# Variants of a nanobody against bacterioferritin

The target was bacterioferritin from Betaproteobacteria.

Target sequence: MTEKNTGGSPLAPAHQLLNELIGAFWSASIQHQTHLALISALGLTNLSNQMQAHISDEPLTLKTLTDRLLDIGGTPDFTIAQPRIGHTLRSILEADLQVQEAGLPVLNQAIETLVALRDATTRRLIEDVLVGEEAHLSWLKNELSLLDRMGESLYLSVRVSATTA

Starting nanobody, numbered sequentially along the chain: DVQLVESGGGLVQPGGSLRLSCAASGFTSFINLMGWFRQAPGKEREFIGAIDVRGGKTWYAYSEKGRFTISRDNSKNTLYLQMNSLRPEDTAVYYCAARGLFSPLFLNRGYWGQGTLVTVSS

This is the structural model for those sequences.
Amino acid sequence: MTEKNTGGSPLAPAHQLLNELIGAFWSASIQHQTHLALISALGLTNLSNQMQAHISDEPLTLKTLTDRLLDIGGTPDFTIAQPRIGHTLRSILEADLQVQEAGLPVLNQAIETLVALRDATTRRLIEDVLVGEEAHLSWLKNELSLLDRMGESLYLSVRVSATTA
Amino acid sequence: DVQLVESGGGLVQPGGSLRLSCAASGFTSFINLMGWFRQAPGKEREFIGAIDVRGGKTWYAYSEKGRFTISRDNSKNTLYLQMNSLRPEDTAVYYCAARGLFSPLFLNRGYWGQGTLVTVSS
Repeated sequence: MTEKNTGGSPLAPAHQLLNELIGAFWSASIQHQTHLALISALGLTNLSNQMQAHISDEPLTLKTLTDRLLDIGGTPDFTIAQPRIGHTLRSILEADLQVQEAGLPVLNQAIETLVALRDATTRRLIEDVLVGEEAHLSWLKNELSLLDRMGESLYLSVRVSATTA
Repeated sequence: DVQLVESGGGLVQPGGSLRLSCAASGFTSFINLMGWFRQAPGKEREFIGAIDVRGGKTWYAYSEKGRFTISRDNSKNTLYLQMNSLRPEDTAVYYCAARGLFSPLFLNRGYWGQGTLVTVSS
């Protein structure tokens, strides 16, 4: 049984998917950069360096996804949801964790959609994004676990030191 | 056109358990991801967990720490949330969400229920 898309571009689902992901990543990236600044302002240089390592490639990722959208004949047409900004150490980490956790099932479904569309190139790009988002998620879980187990005072004491350049 | 109706909310004492249901109706054959969110008074909606309708893979928010279980009955198109060891901070309106293949992401879009209130109080 063959299902054909006769009512529109066969690439329209991939265009919509990429636009939704680009919008979501812009929202997440705005949130991450704001939280990086807040942590830096608290003098937590070690923590801010670790956060930077997980988010430093986000501008390139956004460009790569947008380039792909253009390569398959799509037009940038996305909305950016309001970022969730925490104002304490714990709420900052929890807000970032929430975004990463809510996004994982969506990224997994996006890959399934791209398999159904036979778009291996876009699938590979989203798979690379997923790998990075899972690493970031693992780091957030570990930090919150340490915060829970050590208490804030002890947690902070090992995170104010600058790493050596 | 999909309709989602949550039920099973109510008042429960701390330490208690509650099972929420979400009945899906309408053109549900295209749904492939379902999930639970909640919103406490004065807070933003937060993710609890999701299930892949086809393969049954589940994802859970870290904040639940194993207290909540998502399951689904395919024959009834019903999603469940089993909540154990409830605490006052679990008080919130609980929302069911669904999304289909080739549909918008459900983080801010998709099909949503009207919510069911859970109150955890002595």

All structures, and all gains, losses and neutral effects, were computed rather than measured.

## R54K and L107W

In the starting binder, CDR2 Arg54 formed a salt bridge with target Glu112, while CDR3 Leu107 only grazed target Ala102 and Val106. With R54K and L107W, the binder was predicted to bind far more readily, and it became the parent. Lys54 made no lasting contact, but Trp107 lay against target Val106 and hydrogen-bonded to the Ala102 backbone. The indole's broad surface and NH donor may have outweighed the lost salt bridge.

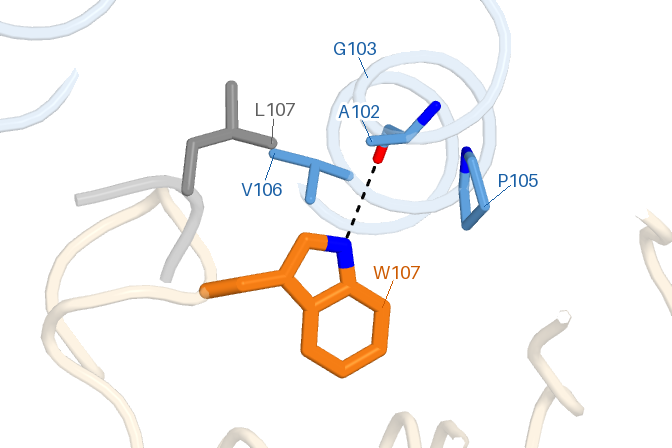
Binder L107W (old side chain gray, new orange) beside target Ala102, Gly103, Pro105 and Val106 (blue). These views use one predicted model apiece and draw its polar contacts as dashes; some don't hold up in repeat predictions, and the text doesn't count them.

## W59F and S103M

Binder Trp59, in CDR2, covered target Leu104, Pro105 and Asn108; CDR3 Ser103 brushed target Gln16. Given W59F and S103M, the binder was expected to bind far worse than the parent. Phe59 no longer reached target Asn108, Met103 found no stable partner, and binder Leu101 lost its backbone hydrogen bond to target Thr113. The smaller ring may have covered the helix too sparsely.

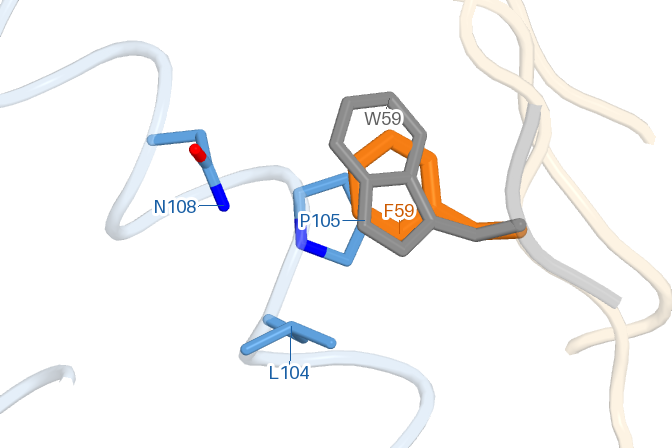
Binder W59F with target Leu104, Pro105 and Asn108.

## W59N and F106W

Binder Trp59 was mutated again, alongside CDR3 Phe106, which contacted target Glu20, Leu21, Ala24 and Val106. For W59N with F106W, predicted binding was lower. Trp106 kept those contacts and added a hydrogen bond to the target's Glu20 backbone, but Asn59 only skimmed target Pro105. The new bond probably could not offset the lost aromatic packing.

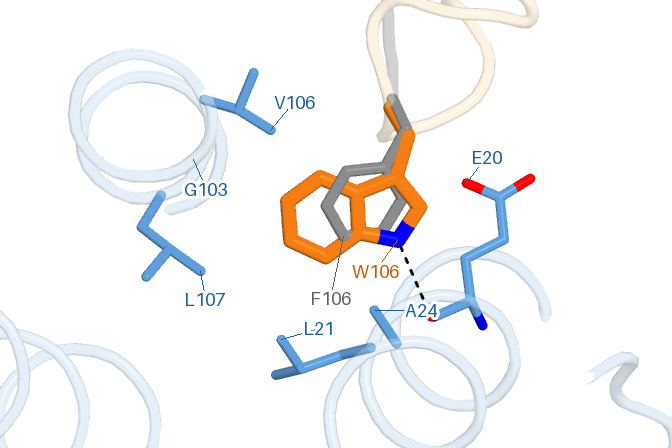
Binder F106W with target Glu20, Leu21, Ala24 and Val106.

## L33V, L101Y and F106Y

Binder Leu33, in CDR1, rested on target Pro105, Val106 and Gln109; CDR3 Leu101 met target Glu112 and Thr113. Carrying L33V and L101Y along with F106Y, the binder was predicted to bind far less readily. No reliable complex emerged, so contacts could not explain the loss.

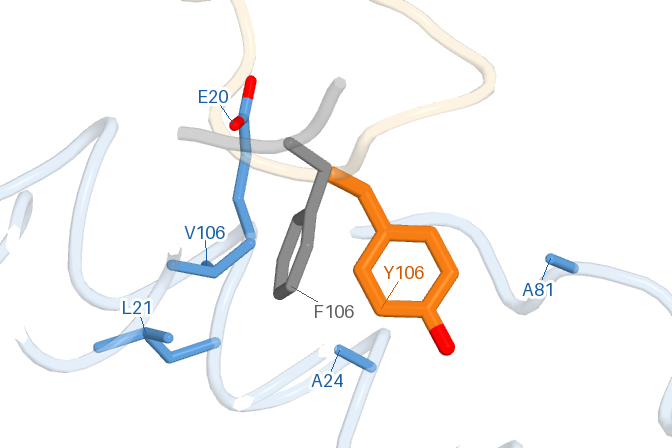
Binder F106Y near target Glu20, Leu21, Ala24 and Val106.

## L33D, L105I and F106Y

Binder Leu105, in CDR3, contacted target Glu20, Leu21, Val106 and Ala110. Given L105I together with L33D and F106Y, the binder was expected to bind far worse. Its placement was uncertain, although burying aspartate against nonpolar target Pro105 and Val106 would plausibly be costly.

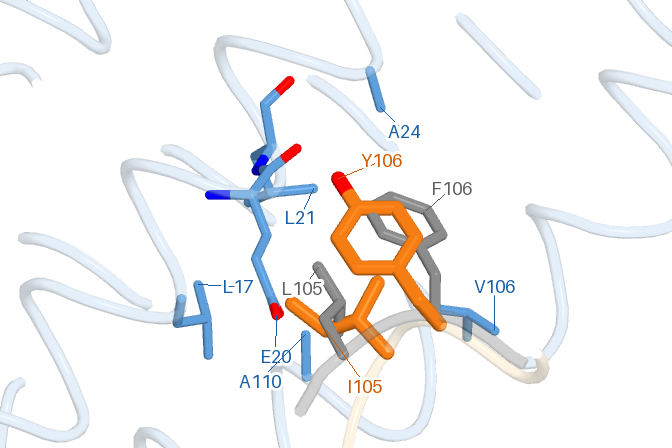
Binder L105I and F106Y, overlaid on the parent's pose, near target Leu17, Glu20, Leu21 and Val106.

## L33Y and P104G

Binder Pro104, in CDR3, lightly touched target Gln16 and Glu20, while Leu33 sat against the helix around target Val106. For L33Y with P104G, computed binding was far lower. No dependable binding geometry was found. Tyrosine may have crowded the interface, or glycine may have loosened the loop.

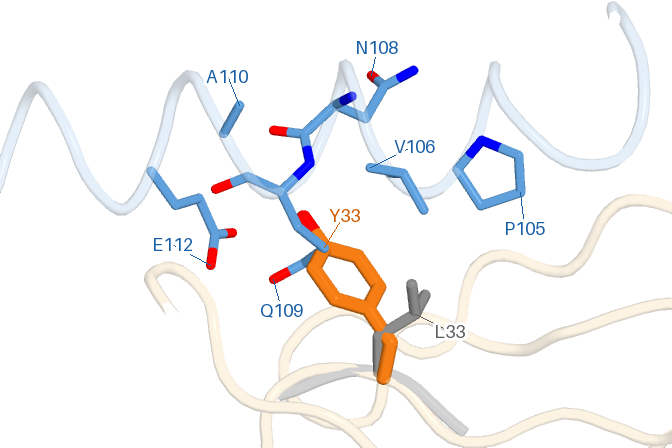
Binder L33Y, overlaid on the parent's pose, near target Pro105, Val106 and Gln109.

## R99W and P104A

Binder Arg99, in CDR3, only just reached target Gln109, and the contacts of binder Pro104 were similarly marginal. With R99W and P104A, the binder was predicted to bind less readily. Trp99 made no persistent contact, and Ala104 merely brushed target Glu20. The pair possibly sacrificed loop rigidity without adding useful packing.

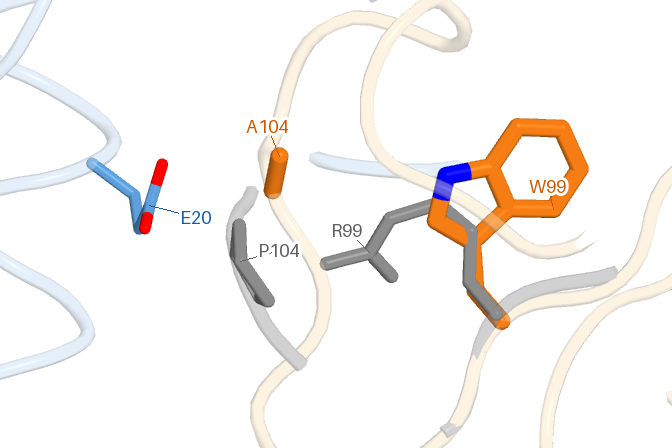
Binder P104A and R99W near target Glu20, with the parent overlaid on the new pose.

## F30S and F106M

Binder Phe30, in CDR1, had no stable target partner, whereas Phe106 touched target Glu20, Leu21, Ala24 and Val106. Given F30S and F106M, the binder was expected to bind better, and both mutations were carried forward. Ser30 remained unengaged; Met106 contacted target Glu20 and Ala24, with a backbone hydrogen bond to Glu20. Flexible methionine may have eased the backbone's approach, but the reduced packing left the gain without a clear explanation.

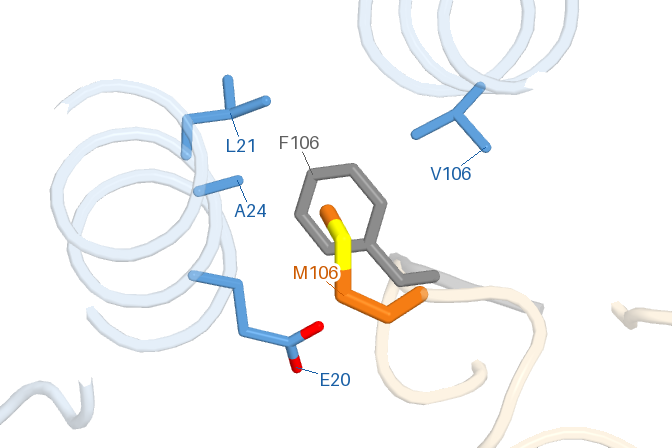
Binder F106M with target Glu20, Leu21, Ala24 and Val106.

## D52E and L101I

Binder Asp52, in CDR2, lay near the like-charged target Glu112, and binder Leu101 contacted target Glu112 and Thr113. For D52E with L101I, modelled binding was lower than for the new parent. Glu52 hydrogen-bonded to target Gln109 and Ile101 preserved the leucine's contacts. However, binder Asn32 lost its hydrogen bond to target Glu112, which may have contributed.

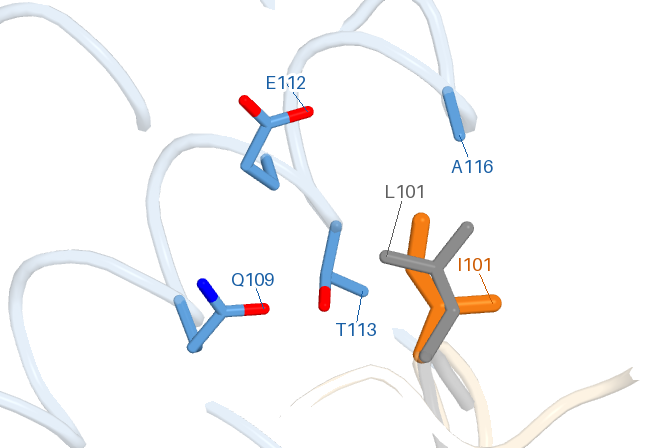
Binder L101I with target Gln109, Glu112, Thr113 and Ala116.

## G55D, F102Y and L105G

Binder Gly55, in CDR2, was unengaged; CDR3 Phe102 covered target Thr113, Ala116 and Leu117; and Leu105 lay against target Glu20, Leu21, Val106 and Ala110. With G55D, F102Y and L105G, the binder was predicted to bind more readily, and it became the parent.

Tyr102 contacted target Pro13, Ala116 and Leu117, Gly105 made only glancing contacts, and Asp55 sat near the negative target Glu112. Binder Arg99 gained a salt bridge to target Glu20 and Ser103 a hydrogen bond to target Gln16, although framework Glu44 lost its salt bridge to target Arg84. Glycine may have let CDR3 settle differently, but no mutation was tested alone.

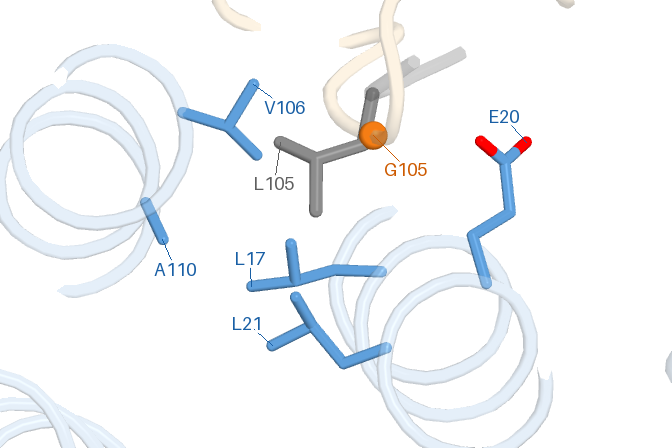
Binder L105G with target Leu17, Glu20, Leu21, Val106 and Ala110.

## G100K and R109S

In the binder's CDR3, Gly100 had no lasting contact and Arg109 leaned on target Glu20. Given G100K and R109S, the binder was expected to bind far worse. Neither new residue engaged the target steadily, and binder Leu101 lost its contact with target Glu112 and its hydrogen bond to Thr113. Removing a positive charge beside target Glu20, or distorting the loop with lysine, could have been responsible.

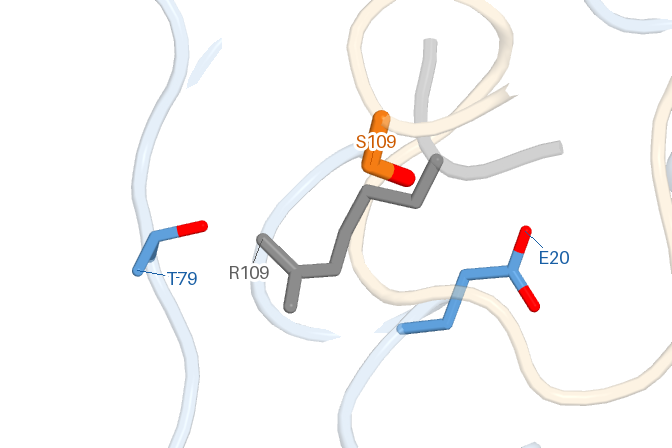
Binder R109S with target Glu20 and Thr79.

## Y102F and W107F

Binder Tyr102 covered target Pro13, Ala116 and Leu117, while Trp107 held target Ala102 and Val106. For Y102F with W107F, predicted binding was far lower. The binder shifted: Phe102 only grazed target Val106, Phe107 disengaged, and the salt bridge to target Glu20 broke. Earlier parents had tolerated Phe102, so losing the indole and its hydrogen bond seemed the likelier cause, though this was not isolated.

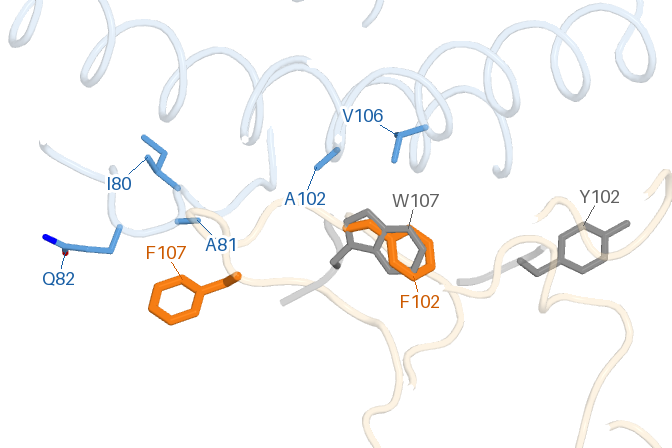
Binder Y102F and W107F near target Ala81, Ala102 and Val106, with the parent overlaid on the new pose.

## W59L and R109Y

Binder Trp59 spanned target Leu104, Pro105 and Asn108, and Arg109 adjoined target Glu20. With W59L and R109Y, the binder was predicted to bind far less readily. It moved on the target, with Leu59 trading target Asn108 for Glu101, Tyr109 finding no stable partner and framework Phe47 leaving target Pro105. The lost ring and the lost charge may both have helped orient it.

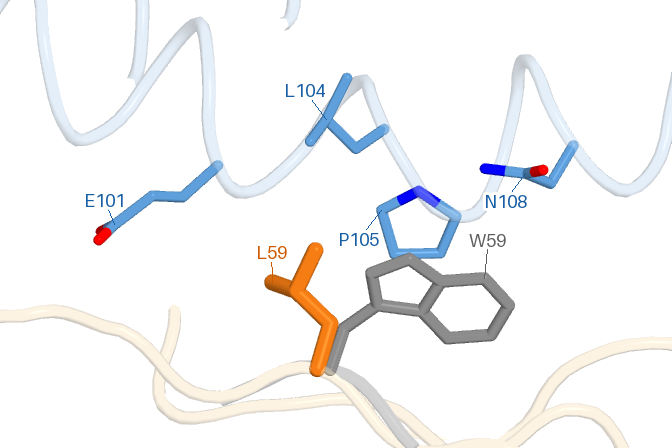
Binder W59L with target Glu101, Leu104, Pro105 and Asn108.

## L33H, G100S and R109H

Binder Leu33 contacted target Pro105, Val106 and Gln109, Gly100 was unengaged, and Arg109 met target Glu20. Given L33H, G100S and R109H, the binder was expected to bind far worse. The complex could not be modelled reliably. Histidine, polar and mostly neutral, probably reproduced neither leucine's packing nor arginine's charge.

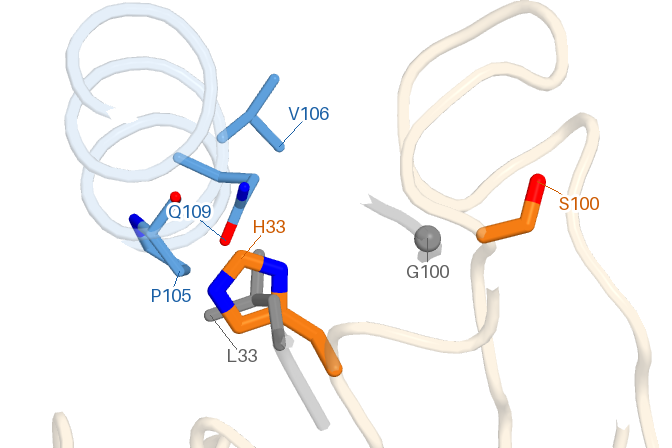
Binder L33H and G100S near target Pro105, Val106 and Gln109.

## L33H, D52R and M106H

Binder Asp52 neighbored target Glu112, and Met106 touched target Glu20 and Ala24. For D52R and M106H combined with L33H, computed binding was far lower. No trustworthy arrangement resulted; any attraction between binder Arg52 and target Glu112 apparently failed to compensate for the other changes.

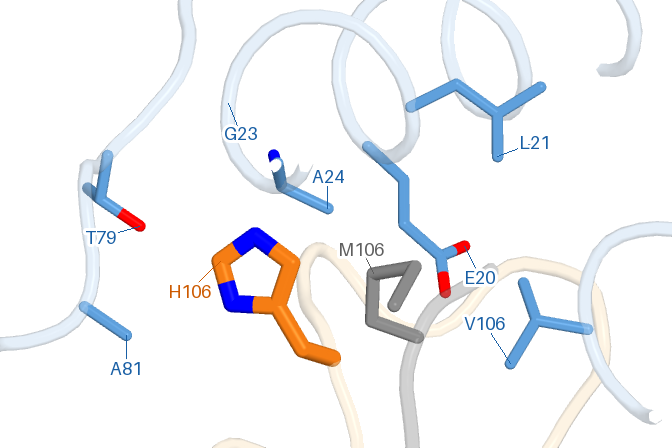
Binder M106H near target Glu20, Leu21, Ala24 and Val106.

## L101I and G105D

Binder Leu101 engaged target Glu112 and Thr113, while Gly105 skimmed target Leu17, Glu20 and Val106. With L101I and G105D, the binder was predicted to bind about as before, and the parent was retained. Ile101 still touched target Thr113, Asp105 reached target Thr79 and Ala81, and binder Tyr102 left its nonpolar patch for target Gln16. Gains and losses appeared to cancel.

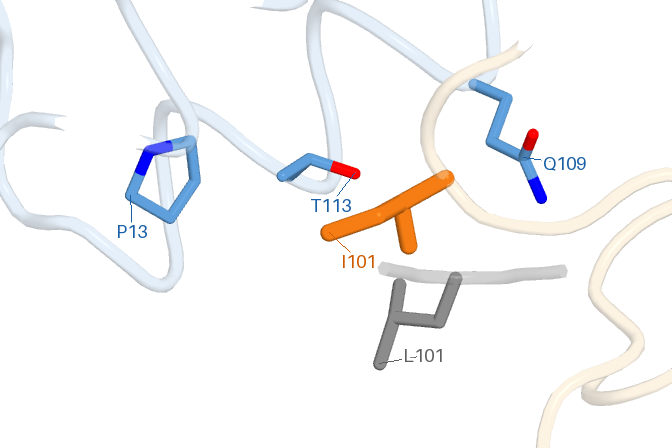
Binder L101I near target Pro13, Gln109 and Thr113, with the parent overlaid on the new pose.

## L33R and D52E

Binder Leu33 rested on target Pro105, Val106 and Gln109, with Asp52 close to target Glu112. Given L33R and D52E, the binder was expected to bind far worse. Its position was unresolved, but a long, charged arginine would likely suit the leucine's largely nonpolar site poorly.

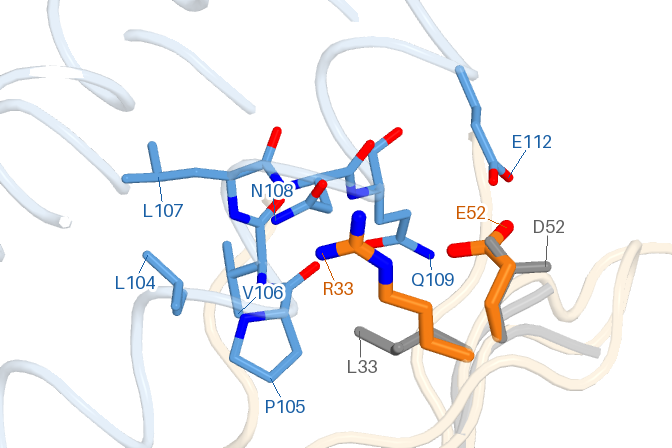
Binder L33R and D52E, overlaid on the parent's pose, near target Pro105, Val106, Gln109 and Glu112.

## F30S, R54K, G55D, F102Y, L105G, F106M and L107W combined

The best design carried these mutations and was predicted to bind far better than the starting nanobody, through a confidently modelled interface.

Final sequence: DVQLVESGGGLVQPGGSLRLSCAASGFTSSINLMGWFRQAPGKEREFIGAIDVKDGKTWYAYSEKGRFTISRDNSKNTLYLQMNSLRPEDTAVYYCAARGLYSPGMWNRGYWGQGTLVTVSS

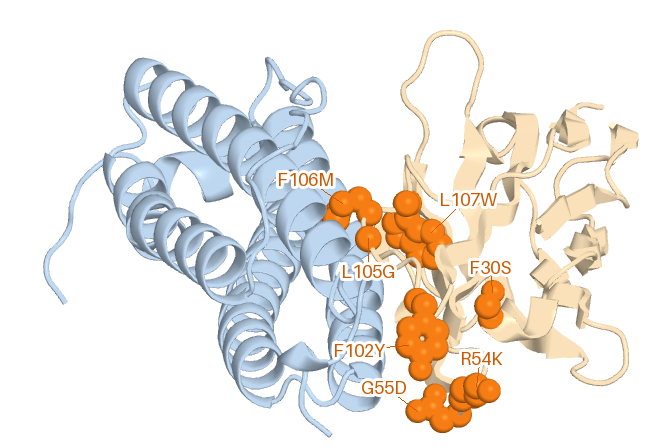
The final complex, with the target pale blue, the binder pale orange and the mutated side chains as orange spheres.

The predictions favored nonpolar coverage of the helix around target Pro105 and Val106, supplied by binder Leu33, Phe47, Trp59 and Trp107, the last also donating a hydrogen bond. At the target's acidic Glu20, they favored positive binder Arg99 and Arg109, beside a flexible Gly105 and Met106. Binder Leu101 and an aromatic residue at position 102 extended the interface toward target Thr113 and Leu117.

The predictions argued against replacing binder Leu33 with smaller, aromatic or charged residues, shrinking either interface tryptophan, or removing Arg109. They tolerated acidic residues near target Glu112, and an added hydrogen bond did not guarantee a gain. Because mutations always came in groups, each preference for a single position remained an inference.